Client: My target is a DUF600 domain-containing protein from Jiangellaceae. How does a nanobody grip its exposed strands, where acidic side chains lie among small nonpolar and hydroxyl-bearing ones?

Target: MSIPDQATLDAVGWAMIDAAGDDWRRLTLDVTAAGAEIEAGLAIERTGGDVDTGTELGLDLLDAVEDLRTSMARPGLGAWYLATITVTADRRVQGSFDFENPPWGGIHDGTPESGDADPEDLLEDHRMFPRDDAHLPAWHPARANGSHTIESDERDRRRS

Starting nanobody: QLQLQESGPGLVKPSETLSLTCTVSGGSVSNSGFKWGWIRQPPGKGLEWIGHINHIEITFYNPSLENRVTISVDTSKNQFSLKLSSVTAADTAVYYCARRKFGGYSPDDVDVRGQGTLVTVSS

Structure prediction before any mutation:
């Protein structure tokens, strides 16, 4: 389990605060990502009880998220696909990271229950942040094509 | 076809806890692409969101209700639930369970909704 560098996580939090402006009491950011693709949504709880949900995310916030994701990747373990990052009124930044469940809810398979992930983004993600066989999720498109890490002695590995 | 079905008592006494369950069919509450939640409509008023929970049980609650609300998920039964404590007549409403996309917080991000169930708070 990768633990975020606090300075890098705080940078995301500061960018969330900048997006929120002066009046907020709690900020929540959901992130889904694979490869170079990052999509996020920000909720801004105002002190008066309203929640703003339509804030455009600037490049500074998305760059901070990308830096966080890259910093948390480890050889053989990959990077997380999903994160929820919160900032509380005392400016404390906390994150929850999911390395195992699919981004965008999975690959589209034509059913209403399927996700919207592009398998090429997931294959690119595996090239950028390689995973050992033990850490490659069962749903990952690299398994369907028989593709695995090249540098491992694992018995069921295949090159694609 | 994805369906959401509310169940629970339609009558709750003041000061007690309102408890509802949503049963999901044709999909999974464990799906990481979605969040599962509750909205309500008091008589003669607009829709009010209550909160939602994601696939790893991170919750997001309406600040006006957050001290009284608990949303939880039971993956073994493919259900999620609402508990709203210390109810008053102001909590009388039609309650709907709802699905929204991960990353969505707006009412417009709700893409599937149940039929709704009336809960009346009355002595």

Consultant: It must cover nonpolar patches while giving the polar groups it buries new partners. Initially, binder K35 and K101 form salt bridges with target D30 and D116, respectively, while binder F60, F102 and Y105 lie against the strands. Numbering is sequential along each chain. All structures and binding effects here are computed, with no experimental test.

Client: Could you check whether K101R+F102L gives the target a stronger partner?

Consultant: No, a far weaker one is predicted. In CDR3, K101 pairs with target D116, and F102 covers target D30, V31, T32 and L82. The mutant has no reliable pose, so contacts cannot explain the loss.

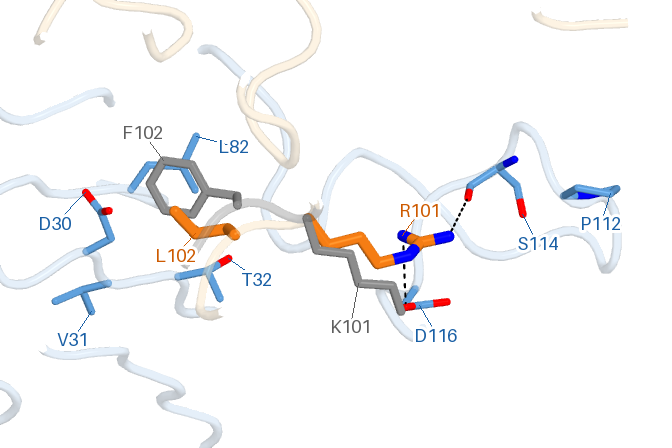
K101R+F102L near target D30, L82 and D116, with old side chains gray, new ones orange and target residues blue. Here and below, any dashes link polar atoms that lie close in one sampled model; some don't hold up in repeat predictions, and the text doesn't count them.

Client: Hypothetically, would I58V+S106N make binding worse or better?

Consultant: Much worse, by prediction. Binder I58 rests on target T84, and binder S106 grazes target T53. Shorter valine might lose packing, but this mutant cannot be placed confidently.

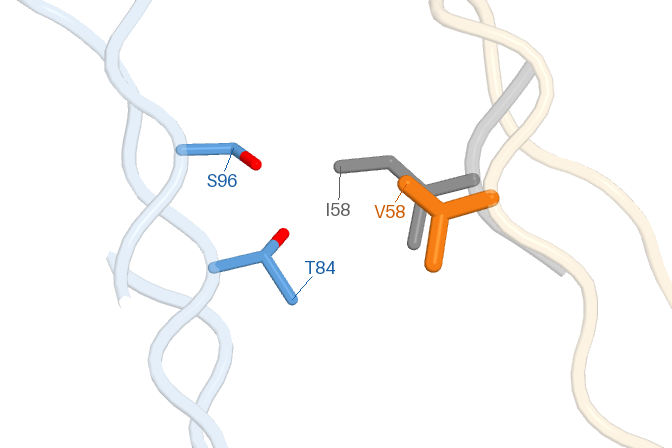
I58V beside target T84 and S96.

Client: Is binding preserved in the N31G+S32Y mutant?

Consultant: No, predicted binding falls sharply. In CDR1, N31 makes little contact, while S32 touches target N101 and hydrogen-bonds to the target's P102 backbone. Tyrosine may be too bulky there, though no dependable pose shows it.

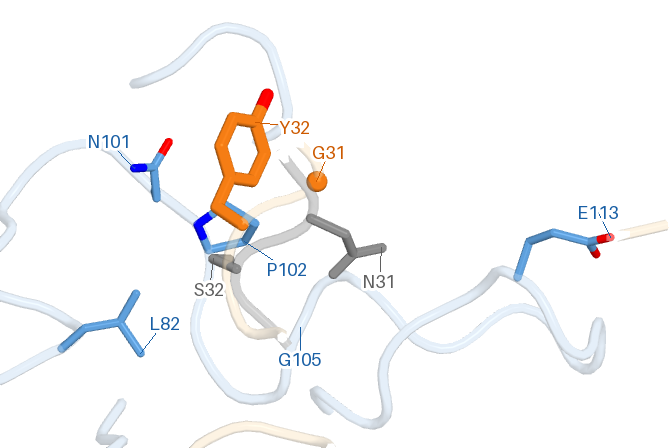
N31G+S32Y near target N101, P102 and G105.

Client: True or false: G27N+G103N+Y105N would outperform the running best.

Consultant: False, it is expected to underperform. Binder N27 stays peripheral, and binder N103 gains hydrogen bonds to target E39 and G41. However, replacing Y105 removes broad packing across the strands and a hydrogen bond to target D30, which probably outweighs those gains.

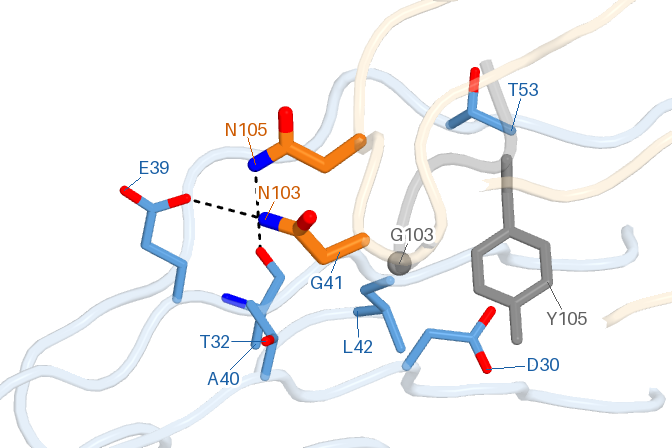
G103N+Y105N against target D30, E39 and G41.

Client: True or false: G33T+F34R+H55D strengthens binding.

Consultant: False; modelled binding gets far weaker, with no trustworthy pose. Binder G33 and F34 only skim the target, but binder H55 hydrogen-bonds to target D98. Aspartate could repel that acid, although its effect isn't isolated.

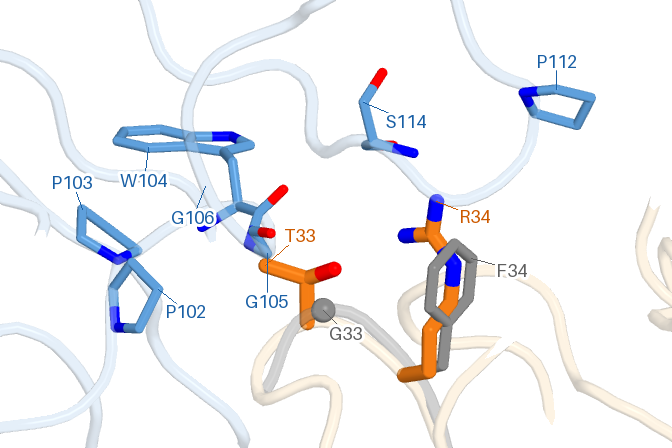
G33T+F34R near target W104 and G105.

Client: Does S106Q alone give the target a stronger partner?

Consultant: No, a much weaker one in the prediction, with no settled pose. The serine's faint contact with target T53 doesn't explain so large a loss.

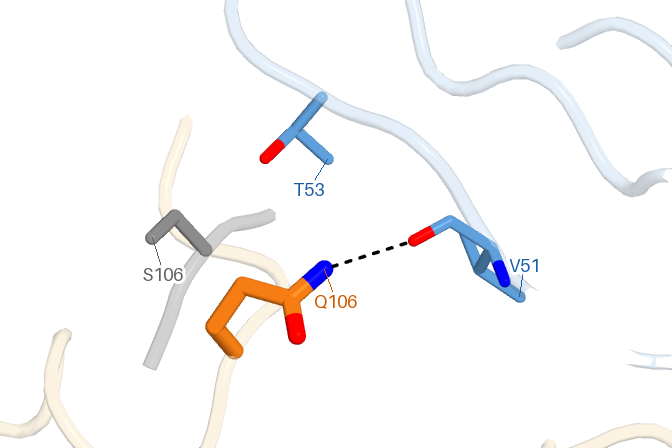
S106Q beside target V51 and T53.

Client: Would F60Y+K101R+G103L make binding worse or better?

Consultant: Far better, by prediction, and it becomes the running best. In CDR2, Y60 keeps the ring's packing against target A43 and V51 and adds a hydrogen bond to target T28. Binder R101 retains the bridge to target D116, while binder L103 covers target D30, E39 and A40, where glycine offered little. The pose shifts, and binder S32 now bonds to target D98. Added packing and hydrogen bonding plausibly help, but no single replacement can take the credit.

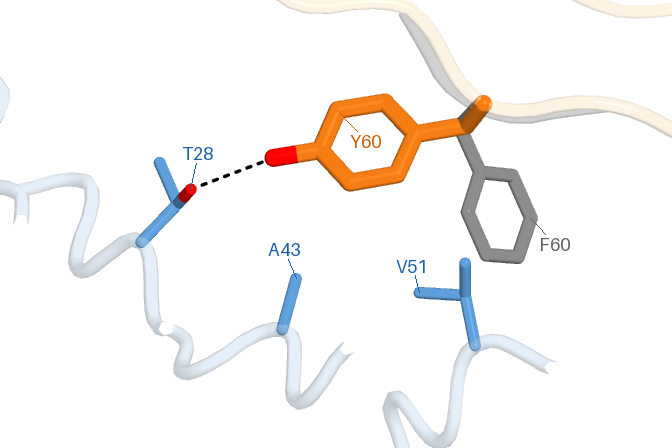
F60Y against target T28, A43 and V51.

Client: Is binding preserved when N31R is added?

Consultant: No, it is predicted to drop steeply. Binder N31 nestles against target N101; arginine instead bonds to the target's G105 backbone, and binder F102 loses target T32. Binder E66 also approaches the like charge of target E45, so the longer side chain may disturb the wider fit.

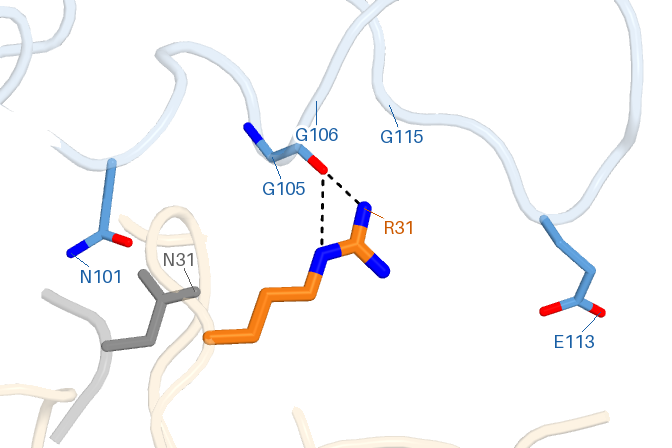
N31R near target N101 and G105.

Client: True or false: S32T+K35H would outperform the running best.

Consultant: False, it is expected to fall far behind, with no credible pose. Binder S32 bonds to target D98, and binder K35 pairs with target D30. Histidine is shorter and mostly neutral, so losing that salt bridge is a plausible cause.

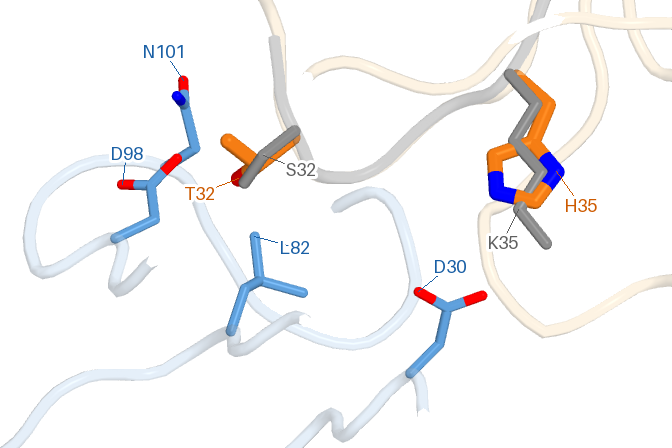
S32T+K35H near target D30 and D98.

Client: True or false: N54S+H55Y+Y105R strengthens binding.

Consultant: False; computed binding is far weaker. In a shifted pose, binder position 54 loses its faint contact, and binder Y55 bonds to target D98 where histidine bonded to target S96. Binder R105 gains a salt bridge to target E39 but gives up tyrosine's packing and its bonds to target D30 and G41, possibly a poor trade.

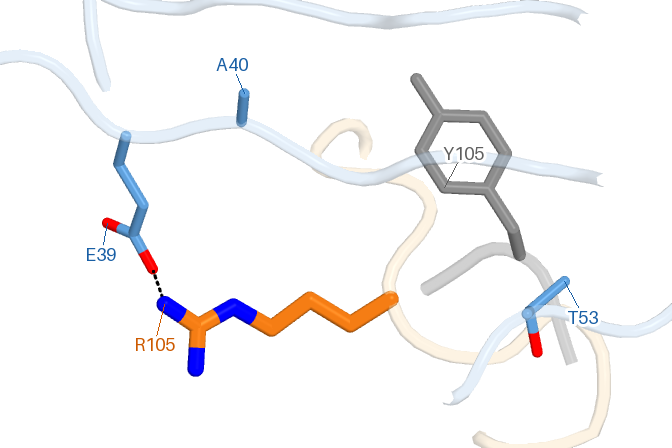
Y105R near target E39, A40 and T53.

Client: Could you check whether T59E+R101N makes a stronger partner?

Consultant: No, a weaker one is predicted. Binder E59 bonds to target R26, which threonine only brushed, but through the backbone, without a salt bridge. Binder N101 loses arginine's bridge to target D116, the likelier cost.

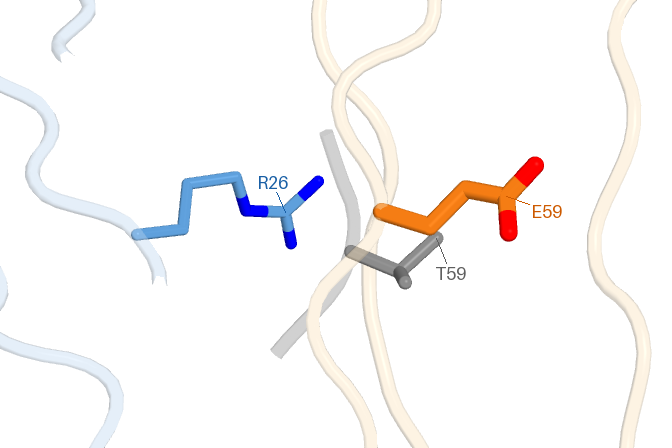
T59E beside target R26.

Client: Hypothetically, would F102L alone make the running best worse or better?

Consultant: Better, by prediction, so it is carried forward. Leucine keeps target D30 but releases target V31, T32 and L82, while binder R101 gains a bond to the target's W104 backbone. A smaller side chain may let CDR3 settle differently. The same leucine fares badly with K101R in the starting design, so its benefit seems to depend on binder Y60, L103 or both.

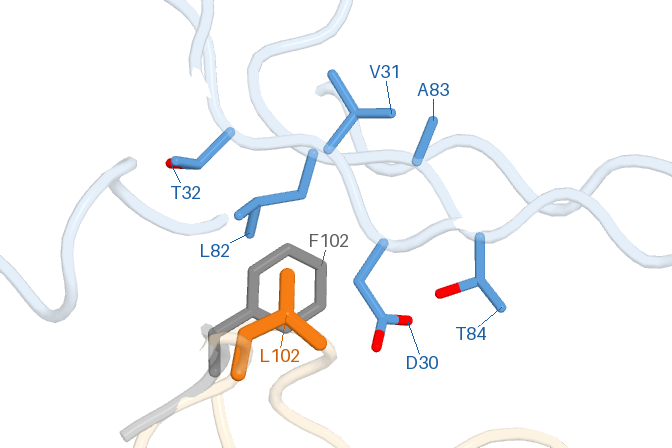
F102L near target D30, T32 and L82.

Client: Is binding preserved in the R100F+D111N mutant?

Consultant: Preserved and improved in the model, making this the running best. Binder position 100 has no steady contact before or after. Binder N111 now grazes the target's P112 to S114 loop, and binder V112 settles against target E113. Removing a negative charge near that acid may help, though the two replacements aren't separated.

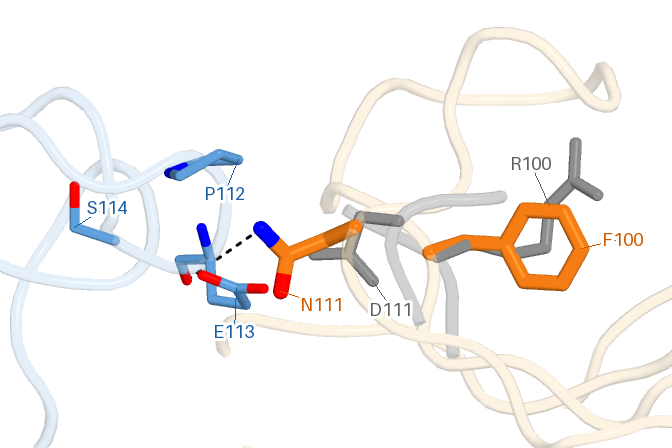
R100F+D111N with target P112, E113 and S114.

Client: True or false: R101N+L103D would outperform the running best.

Consultant: False, it is predicted to do far worse. Binder R101 by now only brushes target D116, whereas binder L103 covers target D30, E39 and A40. Neither new residue holds a contact, and the target's acids probably repel aspartate.

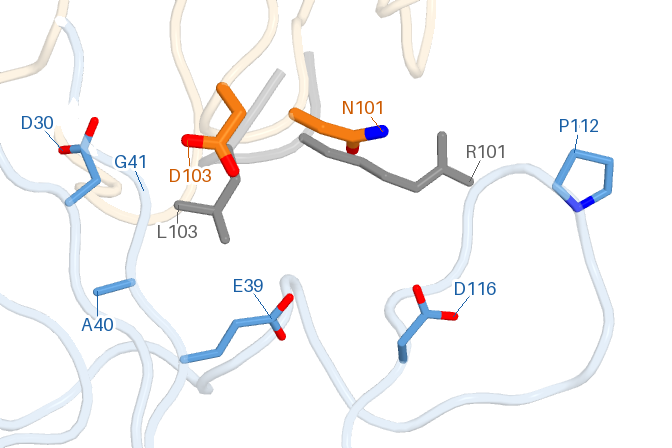
R101N+L103D near target D30, E39 and D116.

Client: True or false: I56L strengthens binding.

Consultant: False; predicted binding is essentially unchanged, so I56 stays. Leucine keeps the contact with target S96 and adds target T84, but these similarly sized nonpolar side chains appear interchangeable.

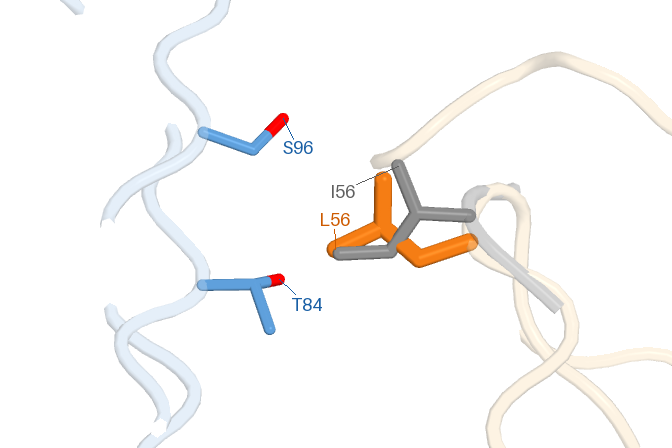
I56L beside target T84 and S96.

Client: Does K35H+I56S+V112L give the target a stronger partner?

Consultant: No, a far weaker one is expected. Binder H35 offers target D30 a hydrogen bond in place of a salt bridge. Binder S56 and L112 hardly touch target S96 and E113, where their predecessors packed, and binder Y60 loses target T28. Any of these losses could contribute.

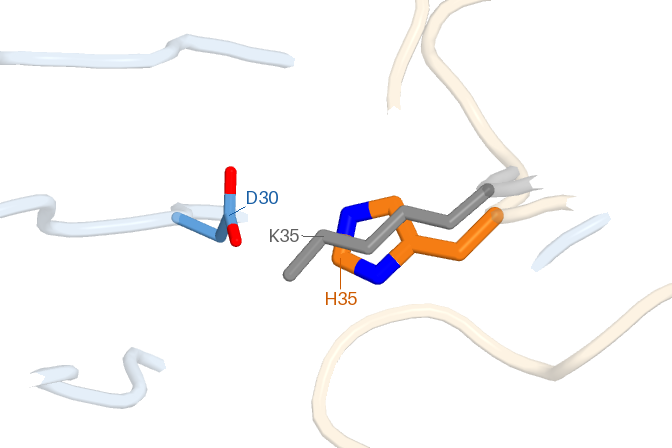
K35H beside target D30.

Client: Would Y60Q+Y105L make binding worse or better?

Consultant: Worse, by prediction. Binder Q60 loses the bond to target T28 and nearly all of the ring's packing, while binder L105 keeps target T53 but loses target A43. Broad rings seem to cover these small side chains better.

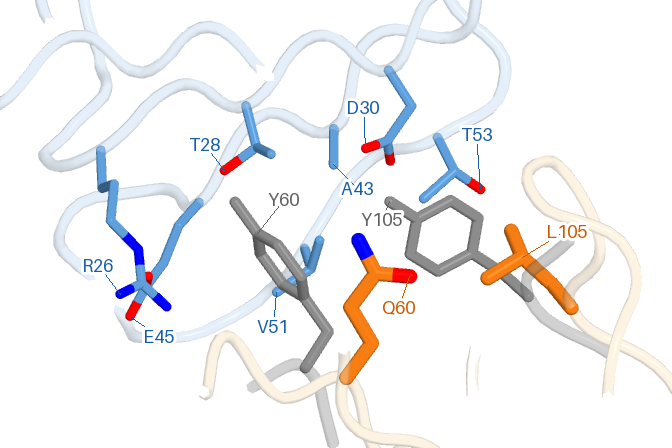
Y60Q+Y105L near target T28, A43, V51 and T53.

Client: Which design is best overall, and what does this target want?

Consultant: The best carries F60Y+R100F+K101R+F102L+G103L+D111N. It has a confidently modelled interface and is predicted to bind far better than the start.

Final nanobody: QLQLQESGPGLVKPSETLSLTCTVSGGSVSNSGFKWGWIRQPPGKGLEWIGHINHIEITYYNPSLENRVTISVDTSKNQFSLKLSSVTAADTAVYYCARFRLLGYSPDDVNVRGQGTLVTVSS

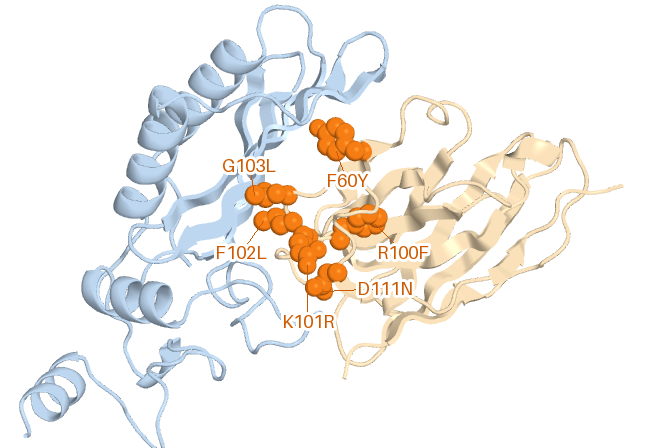
The final complex, with the target pale blue, the binder pale orange and side chains that differ from the start as orange spheres.

Consultant: The predictions favor tyrosines at binder positions 60 and 105 over the target's T28, A43, V51 and T53 patch, lysine at binder 35 against target D30, and leucines together at binder 102 and 103 beside that acid. They also favor small polar residues at binder 31 and 32, isoleucine or leucine at 56, and F100 together with neutral N111, while retaining binder H55, R101, S106 and V112.

They disfavor arginine at binder 31 and glutamine at 106. On the less certain evidence of combined replacements, they also argue against removing either tyrosine, neutralizing binder 35 or 101, or placing aspartate at binder 55 or 103, facing the target's acids.